# A nanobody against a DUF4362 domain

A tryptophan lay in a surface loop of the target, a DUF4362 domain-containing protein from Paenibacillaceae, and all three CDRs of the starting nanobody reached its ring. The structures here were computed, and every outcome describes a forecast change in binding rather than a measurement.

Target sequence: MSDPYGADQAAANGDIVNVHGKMYNLDKWKLFLENLDKGVPNQVRITQYTIEGDPIFYELVYDGAEAITYTYDNSRDGFGSDAGRPSTVCRGIELEKNKELGSHYKLTGCDNETSNTFWFMNLEAEAEEGSQ

Starting nanobody: QVQLVESGGGLVQAGGSLRLSCAASGYTRNIIVMGWFRQAPGKEREGVAAMFIQDGMPLYADSVKGRFTISRDKGKNTVYLQMDSLKPEDTATYYCAAFRWTPSGELESHWGQGTQVTVSS

Here is the predicted structure of the unmutated complex.
Amino acid sequence: MSDPYGADQAAANGDIVNVHGKMYNLDKWKLFLENLDKGVPNQVRITQYTIEGDPIFYELVYDGAEAITYTYDNSRDGFGSDAGRPSTVCRGIELEKNKELGSHYKLTGCDNETSNTFWFMNLEAEAEEGSQ
Amino acid sequence: QVQLVESGGGLVQAGGSLRLSCAASGYTRNIIVMGWFRQAPGKEREGVAAMFIQDGMPLYADSVKGRFTISRDKGKNTVYLQMDSLKPEDTATYYCAAFRWTPSGELESHWGQGTQVTVSS
């Protein structure tokens, strides 16, 4: 992984990328959710950039059975505290609607509170088109 | 509970700038998002900008992208909204909001009292 890890490099590496609402490779998220429903092993990295320009990595590994291993990697966040790569094992992913914040994906059935760092928003265009 | 105090509102001419601040105090654990919402008279309250407190990832409404900038202090207790190139349509009461996870996994919201922003033509 390059240093600095820019959004163009992240997209070229196949990451799902969010740069302050501008999305790259979002089709891989749809595929990951489809493979989760079908019991097909798959993995994705979601790379989201802070306002300071630092990448945060949200890594999901589905084993094809019951387990989704989630790793939150904020080790490159220069403004963050508690830098590291904590992880948890979860059983599912749900799309949750919030009146004020819109739709977002939430990890369910997780072993620990690392899941509370997972946030991947449905953008206004997707929310209006009924992402489900 | 969580207490949110907004400041920085006021009267400004079109094209001008304002900087809003919101300080969170009290029980601030598990706050995941802080943000700004606004409500003009006779209109529904709408989202303006939000920030994930842990990682600093911002979100913006389309109507303010490129003109408004959300930021935070290093301690994560205060968020700011820099509002540039203000238009009369930005006139509203601006509310700070904080969103936290409950133990049951739902988002709970907390709101400030609001600060008035008035943009004259």
């Amino acid at each position: 992984m390059s240093d600095p890890y820019g959004a163009d490099q992240a997209a070229a590496n196949g990451d799902i990328v969010n740069v302050h609402g501008k999305m790259y490779n979002l089709d891989k998220w749809k595929l990951f959710l489809e493979n989760l429903d079908k019991g097909v092993p798959n993995q994705v990295r979601i790379t989201q950039y802070t306002i300071e320009g630092d990448p945060i990595f949200y890594e999901l590994v589905y084993d094809g059975a019951e387990a989704i291993t989630y790793t939150y990697d904020n080790s490159r966040d220069g403004f963050g505290s508690d830098a590291g790569r904590p992880s948890t094992v979860c059983r599912g992913i749900e799309l949750e609607k919030n009146k004020e914040l819109g739709s977002h994906y939430k990890l369910t059935g997780c072993d620990n509170e690392t899941s509370n760092t997972f946030w991947f928003m449905n953008l206004e265009a997707e929310a209006e088109e009924g992402s489900q | 509970q969580v207490q949110l105090v907004e400041s920085g509102g006021g009267l400004v001419q079109a094209g001008g700038s304002l900087r809003l601040s919101c300080a969170a105090s009290g029980y601030t654990r598990n706050i995941i998002v802080m943000g700004w919402f606004r409500q003009a008279p006779g209109k529904e309250r709408e989202g303006v900008a939000a920030m994930f407190i842990q990682d600093g990832m911002p979100l913006y409404a389309d109507s303010v992208k490129g003109r408004f900038t959300i930021s935070r202090d290093k301690g994560k207790n205060t968020v700011y909204l820099q509002m540039d190139s203000l238009k009369p349509e930005d006139t509203a009461t601006y509310y700070c909001a904080a969103f936290r996870w409950t133990p049951s996994g739902e988002l709970e919201s907390h709101w400030g009292q609001g600060t008035q922003v008035t943009v004259s033509s």

Residues are numbered sequentially along each chain, not by an antibody scheme. Each trial modified the incumbent, the best design up to that point, and was compared with it.

## The loops around target Trp119

Trial 1, p.Met51Ala in CDR2, was computed to be neutral. The methionine had rested against target Ile51, which alanine hardly reached, while binder Trp101 gained a hydrogen bond to the backbone of target Asn116. The methionine contact seemed dispensable, but with no advantage the substitution was not kept.

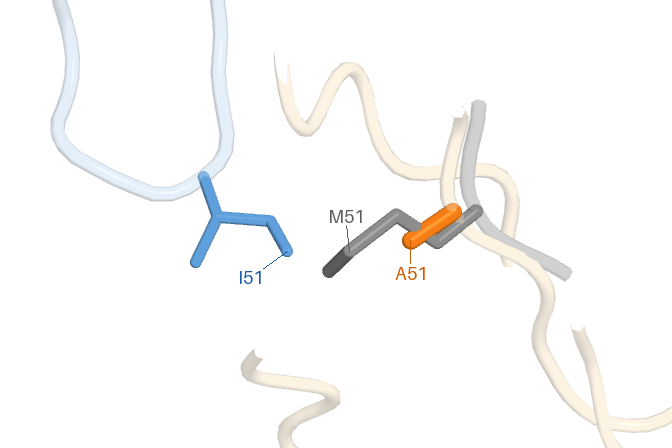
The p.Met51Ala substitution beside target Ile51, with the old side chain gray, the new one orange and target residues blue. The close-ups each come from a single predicted structure, whose polar contacts are dashed; the text counts only contacts that most of the models share.

Trial 2 combined p.Val33Pro in CDR1 with p.Trp101Gly and p.Leu107Tyr in CDR3, and underperformed in silico. Binder Val33 had touched target Leu101, binder Trp101 had met target Lys106, Asn116 and Trp119, and binder Leu107 had met target Asn98 and Trp119. The variant could not be placed reliably, so its contacts offered no explanation.

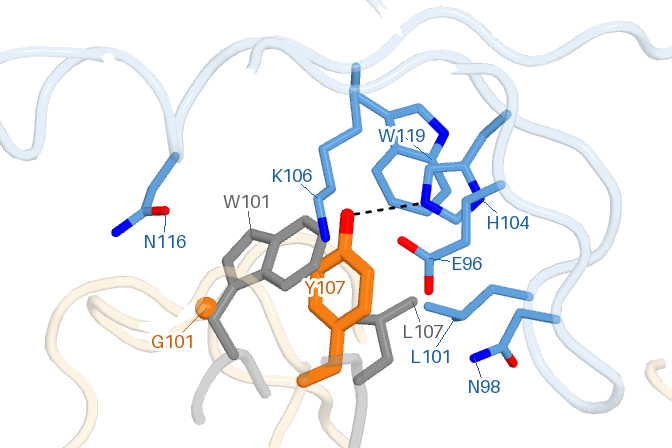
The p.Leu107Tyr and p.Trp101Gly substitutions near target Asn98, Lys106, Asn116 and Trp119.

Trial 3, p.Gln54Arg in CDR2 with p.Phe99Met and p.Leu107Gly in CDR3, gave a poorer predicted binder. Binder Gln54 had only grazed target Asp77, but binder Phe99 had covered target Glu100 and Leu101. Again no dependable pose emerged. Giving up both the phenyl ring and the leucine side chain may have cost too much packing.

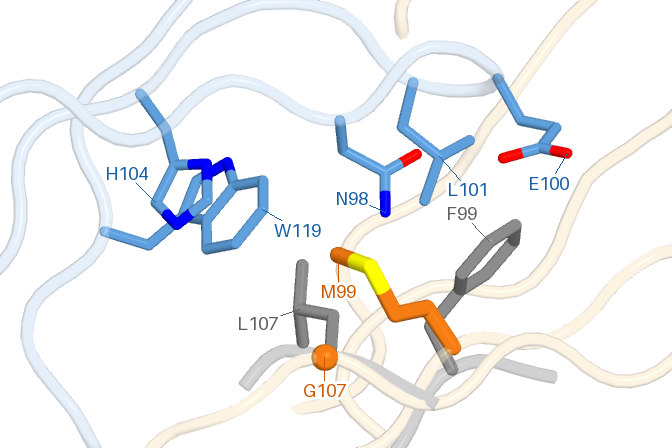
The p.Phe99Met and p.Leu107Gly substitutions near target Asn98, Glu100, Leu101 and Trp119.

## The target strand at Gln48 and the surface beyond Trp119

In trial 4, p.Met57Ile in CDR2 was predicted to improve binding. Methionine had touched target Gln48; isoleucine extended that contact along the strand to Tyr49 and Thr50. Its beta-branched side chain favors an extended backbone, which plausibly suited the spot next to binder Gly56, whose main chain was hydrogen-bonded to that of target Ile51. This design became the incumbent.

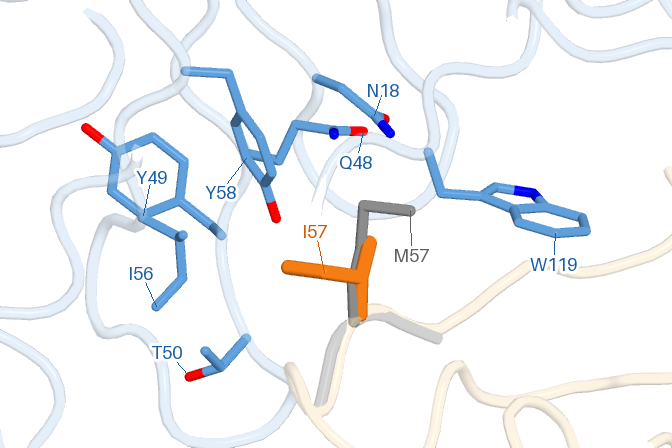
The p.Met57Ile substitution beside target Gln48, Tyr49 and Thr50.

Trial 5 brought together p.Phe52Leu, p.Gln54Ile and p.Trp101Arg, and produced a far better predicted binder. In the incumbent, binder Trp101 only brushed target Trp119. Arginine there formed a salt bridge with target Glu96, despite the nearby positive charge of target Lys106. Binder Leu52 preserved the phenylalanine's contact with target Trp119, and binder Ile54 lightly touched target Tyr72, Asn116 and Thr117, where glutamine had held nothing steadily. Binder Val33 also reached the target tryptophan.

The salt bridge was an attractive explanation, but no substitution was tested alone. All three were carried forward.

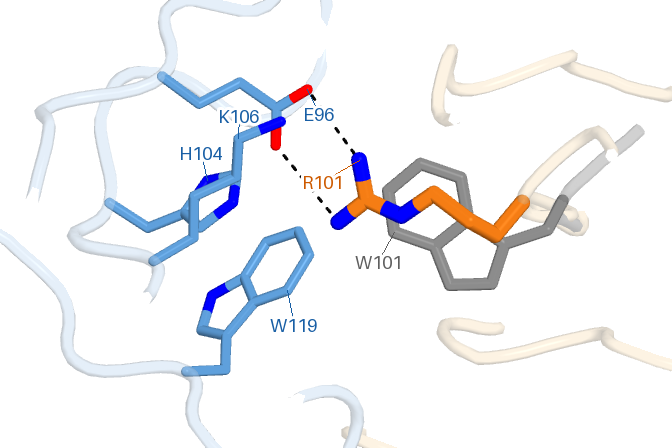
The p.Trp101Arg substitution among target Glu96, His104, Lys106 and Trp119.

Trial 6, p.Ile32Asn in CDR1 with p.Pro103Ser and p.Ser109Asp in CDR3, outperformed the incumbent in silico and replaced it. Binder Asn32 lay on target Trp119 as isoleucine had, and neither CDR3 position held the target before or after. Elsewhere, binder Ala50, Leu52 and Ile54 settled against target Leu123, Met121 and Thr117, respectively. Binder Ile57 lost target Thr50, and binder Arg72 lost its salt bridge to target Glu52. The benefit may have been indirect, since the substituted residues' own contacts did not explain it.

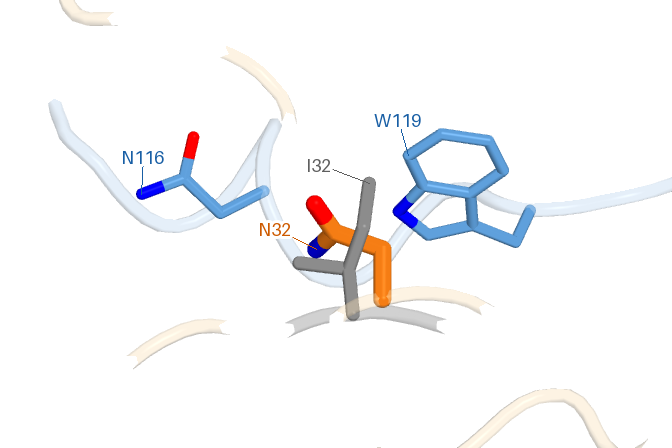
The p.Ile32Asn substitution near target Asn116 and Trp119.

## The flanks of CDR2 and the CDR3 contacts

Trial 7, p.Asp55Glu in CDR2, was computed to be unfavorable. The aspartate had lain against target Ile56 and hydrogen-bonded to both target Tyr58 and Tyr72. Glutamate lost the bond to Tyr58, and binder Leu52 and Ile54 slipped off target Met121 and Thr117. With the charge unchanged, the extra methylene probably put the carboxylate out of register with the tyrosine pair.

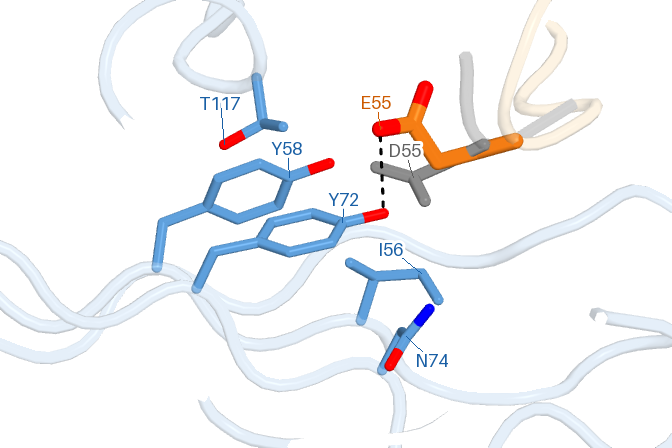
The p.Asp55Glu substitution beside target Ile56, Tyr58 and Tyr72.

Trial 8, p.Leu59Ile in CDR2, left predicted binding essentially unchanged. Both isomers touched target His20 and Leu123, with isoleucine exchanging target Met121 for Asn122. The site apparently accepted either shape, and leucine stayed.

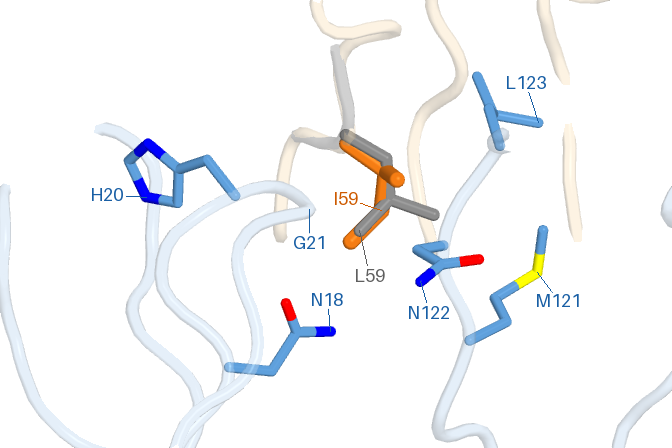
The p.Leu59Ile substitution near target His20, Met121, Asn122 and Leu123.

In trial 9, p.Ala50Pro in CDR2 with p.Phe99Tyr and p.Arg101Ser was predicted to impair binding. The pose shifted, and binder Pro50 lost the alanine's contact with target Leu123. Binder Tyr99 hydrogen-bonded to target Glu100, but binder Ser101 reached neither target Glu96 nor Trp119. The new bond evidently did not make up for the combined losses.

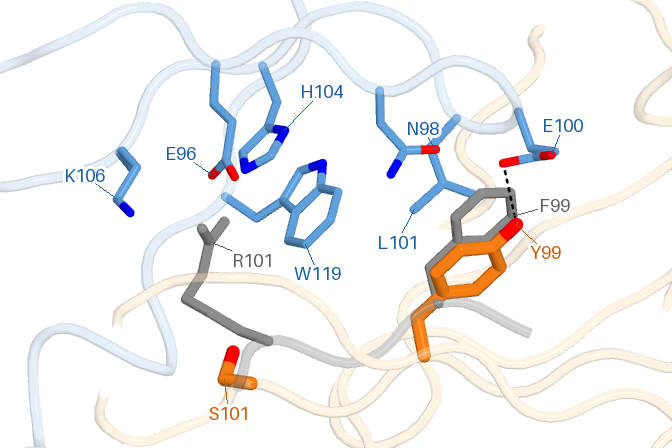
The p.Phe99Tyr and p.Arg101Ser substitutions near target Glu96, Glu100, Leu101 and Trp119.

Trial 10, comprising p.Ile57Val, p.Leu59Gly and p.Arg101Leu, gave a much poorer predicted binder. Binder Val57 kept target Gln48 but lost Tyr49. Binder Gly59 gave up the leucine's packing on target His20, Met121 and Leu123, and the backbone hydrogen bond from neighboring binder Tyr60 to target His20 disappeared. Leucine at binder position 101 touched target Asn116 but could not pair with Glu96. Both loops had lost contacts, so the cost could not be apportioned.

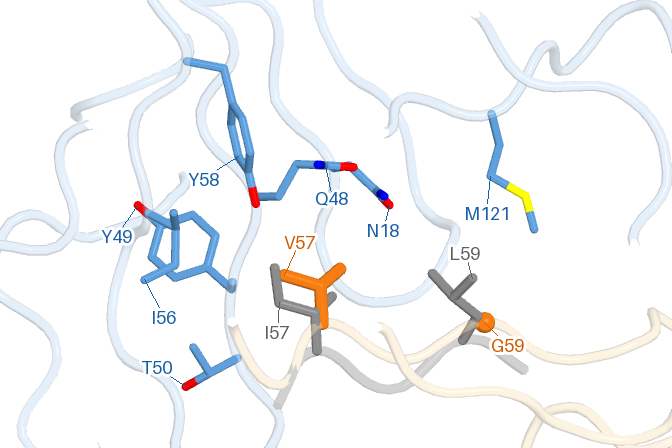
The p.Ile57Val and p.Leu59Gly substitutions near target Gln48, Tyr49 and Met121.

## The surface around target His20, Thr50 and Ile51

Trial 11, p.Pro58Leu in CDR2, was computed to be strongly unfavorable. Proline had nestled against target His20, Thr50 and Ile51; leucine retained only Ile51. The pose moved, and binder Ala50, Leu52 and Leu59 lost packing on target Met121 or Leu123. Hydrophobicity alone was insufficient, suggesting that the ring's compact shape or backbone restraint mattered.

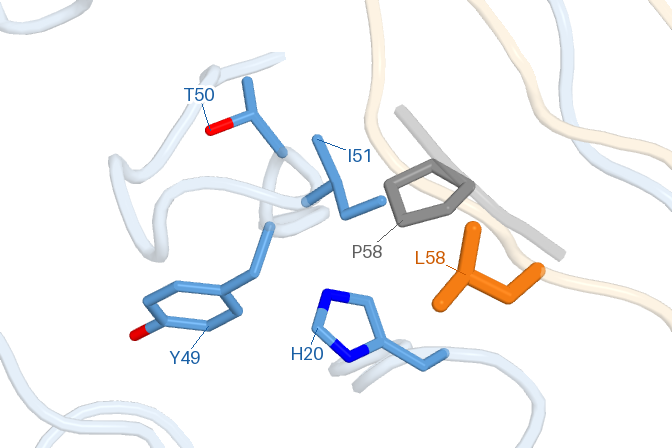
The p.Pro58Leu substitution beside target His20, Thr50 and Ile51.

Trial 12 joined p.Ala50Val and p.Pro58His with p.Gly105Asp in CDR3, and underperformed by a wide margin in silico. Binder His58 hydrogen-bonded to target His20, and binder Asp105 added a salt bridge with target Lys106 to the glycine's backbone bond. However, binder His58 missed target Thr50, binder Val50 left target Leu123, and binder Tyr60 let go of target His20. The added polar pairs apparently could not offset a disturbed CDR2.

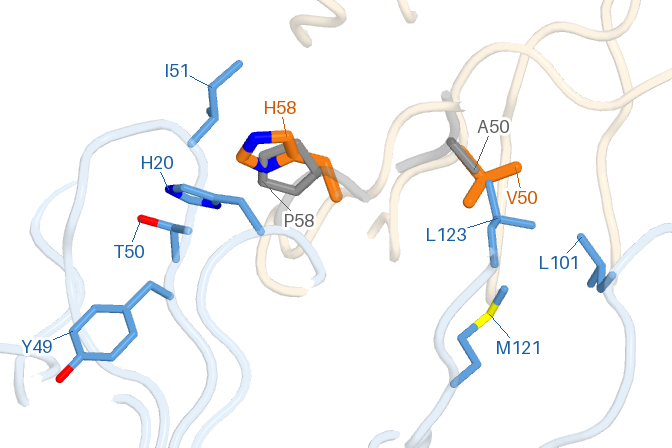
The p.Pro58His and p.Ala50Val substitutions near target His20, Thr50, Ile51 and Leu123.

In trial 13, p.Pro58Arg was predicted to impair binding severely. Arginine still touched target His20 and Ile51 but not Thr50, and binder Val33, Leu52 and Ile54 lost target Leu101, Met121 and Thr117, respectively. As with leucine, the disruption spread, consistent with proline setting the loop's position.

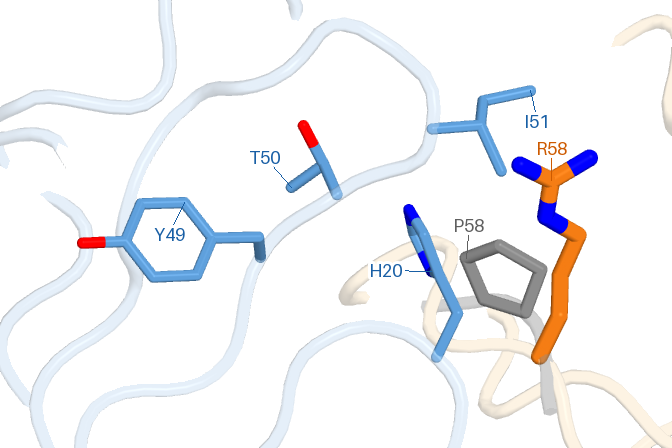
The p.Pro58Arg substitution beside target His20, Thr50 and Ile51.

## Both sides of the interface

Trial 14, p.Ile57Leu with p.Arg101Gln and p.Leu107Pro, yielded a far poorer predicted binder. Binder Leu57 kept the isoleucine's contacts, but binder Gln101 held nothing steadily, and binder Pro107 abandoned the leucine's packing on target Glu96 and Asn98. The pose shifted and CDR1 came off target Trp119. The contacts pointed toward CDR3 as the likelier cause.

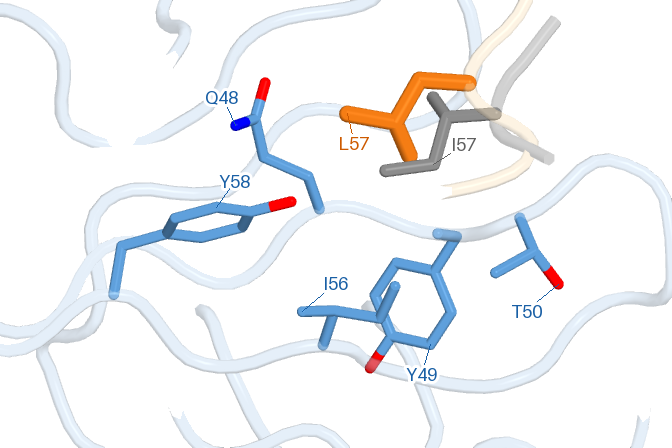
The p.Ile57Leu substitution beside target Gln48 and Tyr49.

Trial 15, made up of p.Asn32Phe, p.Pro58Trp and p.Phe99Val, was computed to be highly unfavorable. The nanobody adopted a different pose, with binder Phe32 on target Thr117 and Trp119. Binder Trp58 kept only target Ile51, and binder Val99 lost target Glu100 and scarcely reached Leu101. The result fitted the earlier proline replacements, though the other substitutions may have contributed.

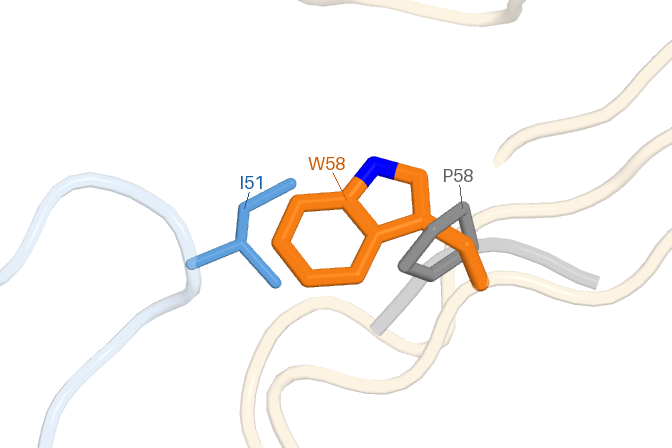
The p.Pro58Trp substitution near target Ile51, with the old binder laid onto the new pose.

In trial 16, p.Leu52Ile, p.Ile57Leu and p.Arg101Glu were together predicted to impair binding greatly. Binder Ile52 kept target Trp119 but lost Met121, while binder Leu57 added target Thr50. Binder Glu101 paired with target Lys106, giving up the arginine's contacts with target Glu96 and Trp119. One salt bridge was seemingly no replacement for the other, although the charge reversal was not isolated.

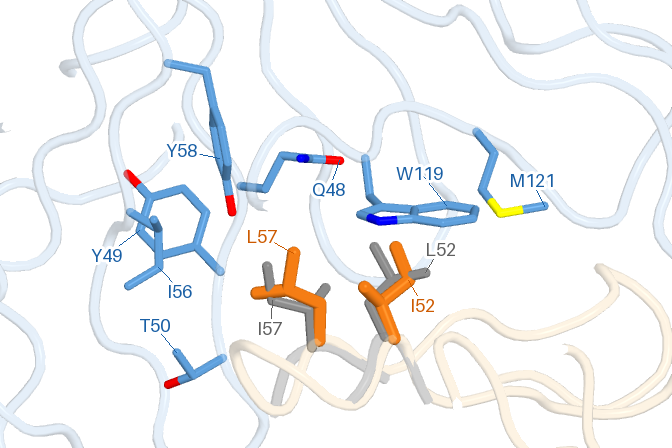
The p.Ile57Leu and p.Leu52Ile substitutions near target Gln48, Thr50, Trp119 and Met121.

## The complex and the target's preferences

The best design was that of trial 6, carrying p.Ile32Asn, p.Phe52Leu, p.Gln54Ile, p.Met57Ile, p.Trp101Arg, p.Pro103Ser and p.Ser109Asp. It was a far better predicted binder than the start, with a confidently modelled interface.

Final nanobody: QVQLVESGGGLVQAGGSLRLSCAASGYTRNINVMGWFRQAPGKEREGVAAMLIIDGIPLYADSVKGRFTISRDKGKNTVYLQMDSLKPEDTATYYCAAFRRTSSGELEDHWGQGTQVTVSS

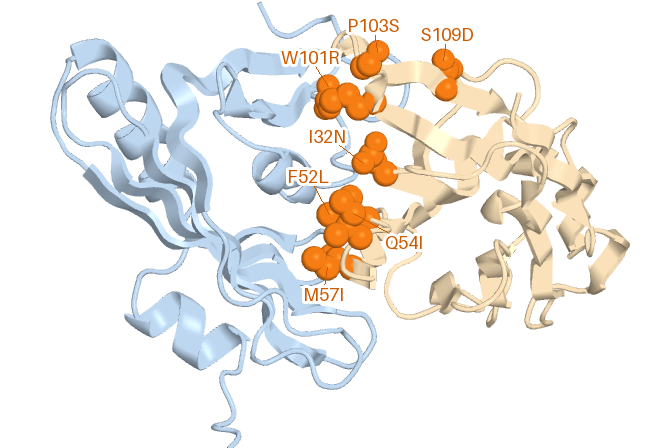
The final complex, with the target pale blue, the binder pale orange and side chains differing from the start as orange spheres.

The predictions favored a closely fitted CDR2, with the clearest evidence at three binder positions: a short carboxylate at 55 between target Tyr58 and Tyr72, isoleucine at 57 along the target strand, and proline at 58 against target His20, Thr50 and Ile51. Binder position 59 accepted leucine or isoleucine, and backbone bonds from binder Gly56 and Tyr60 flanked this stretch.

Other preferences rested on combined substitutions. Binder Asn32, Val33 and Leu52 surrounded target Trp119, while binder Arg101 reached both that ring and target Glu96. Binder Phe99 and Leu107 supplied bulky nonpolar packing along the target segment from Glu96 to Leu101, where framework Phe37, Arg45 and Trp111, never varied, met target Glu100.

The predictions argued against lengthening binder Asp55, replacing Pro58, or trading away Arg101 and the CDR3 packing. New hydrogen bonds and salt bridges did not rescue designs that had lost this fit.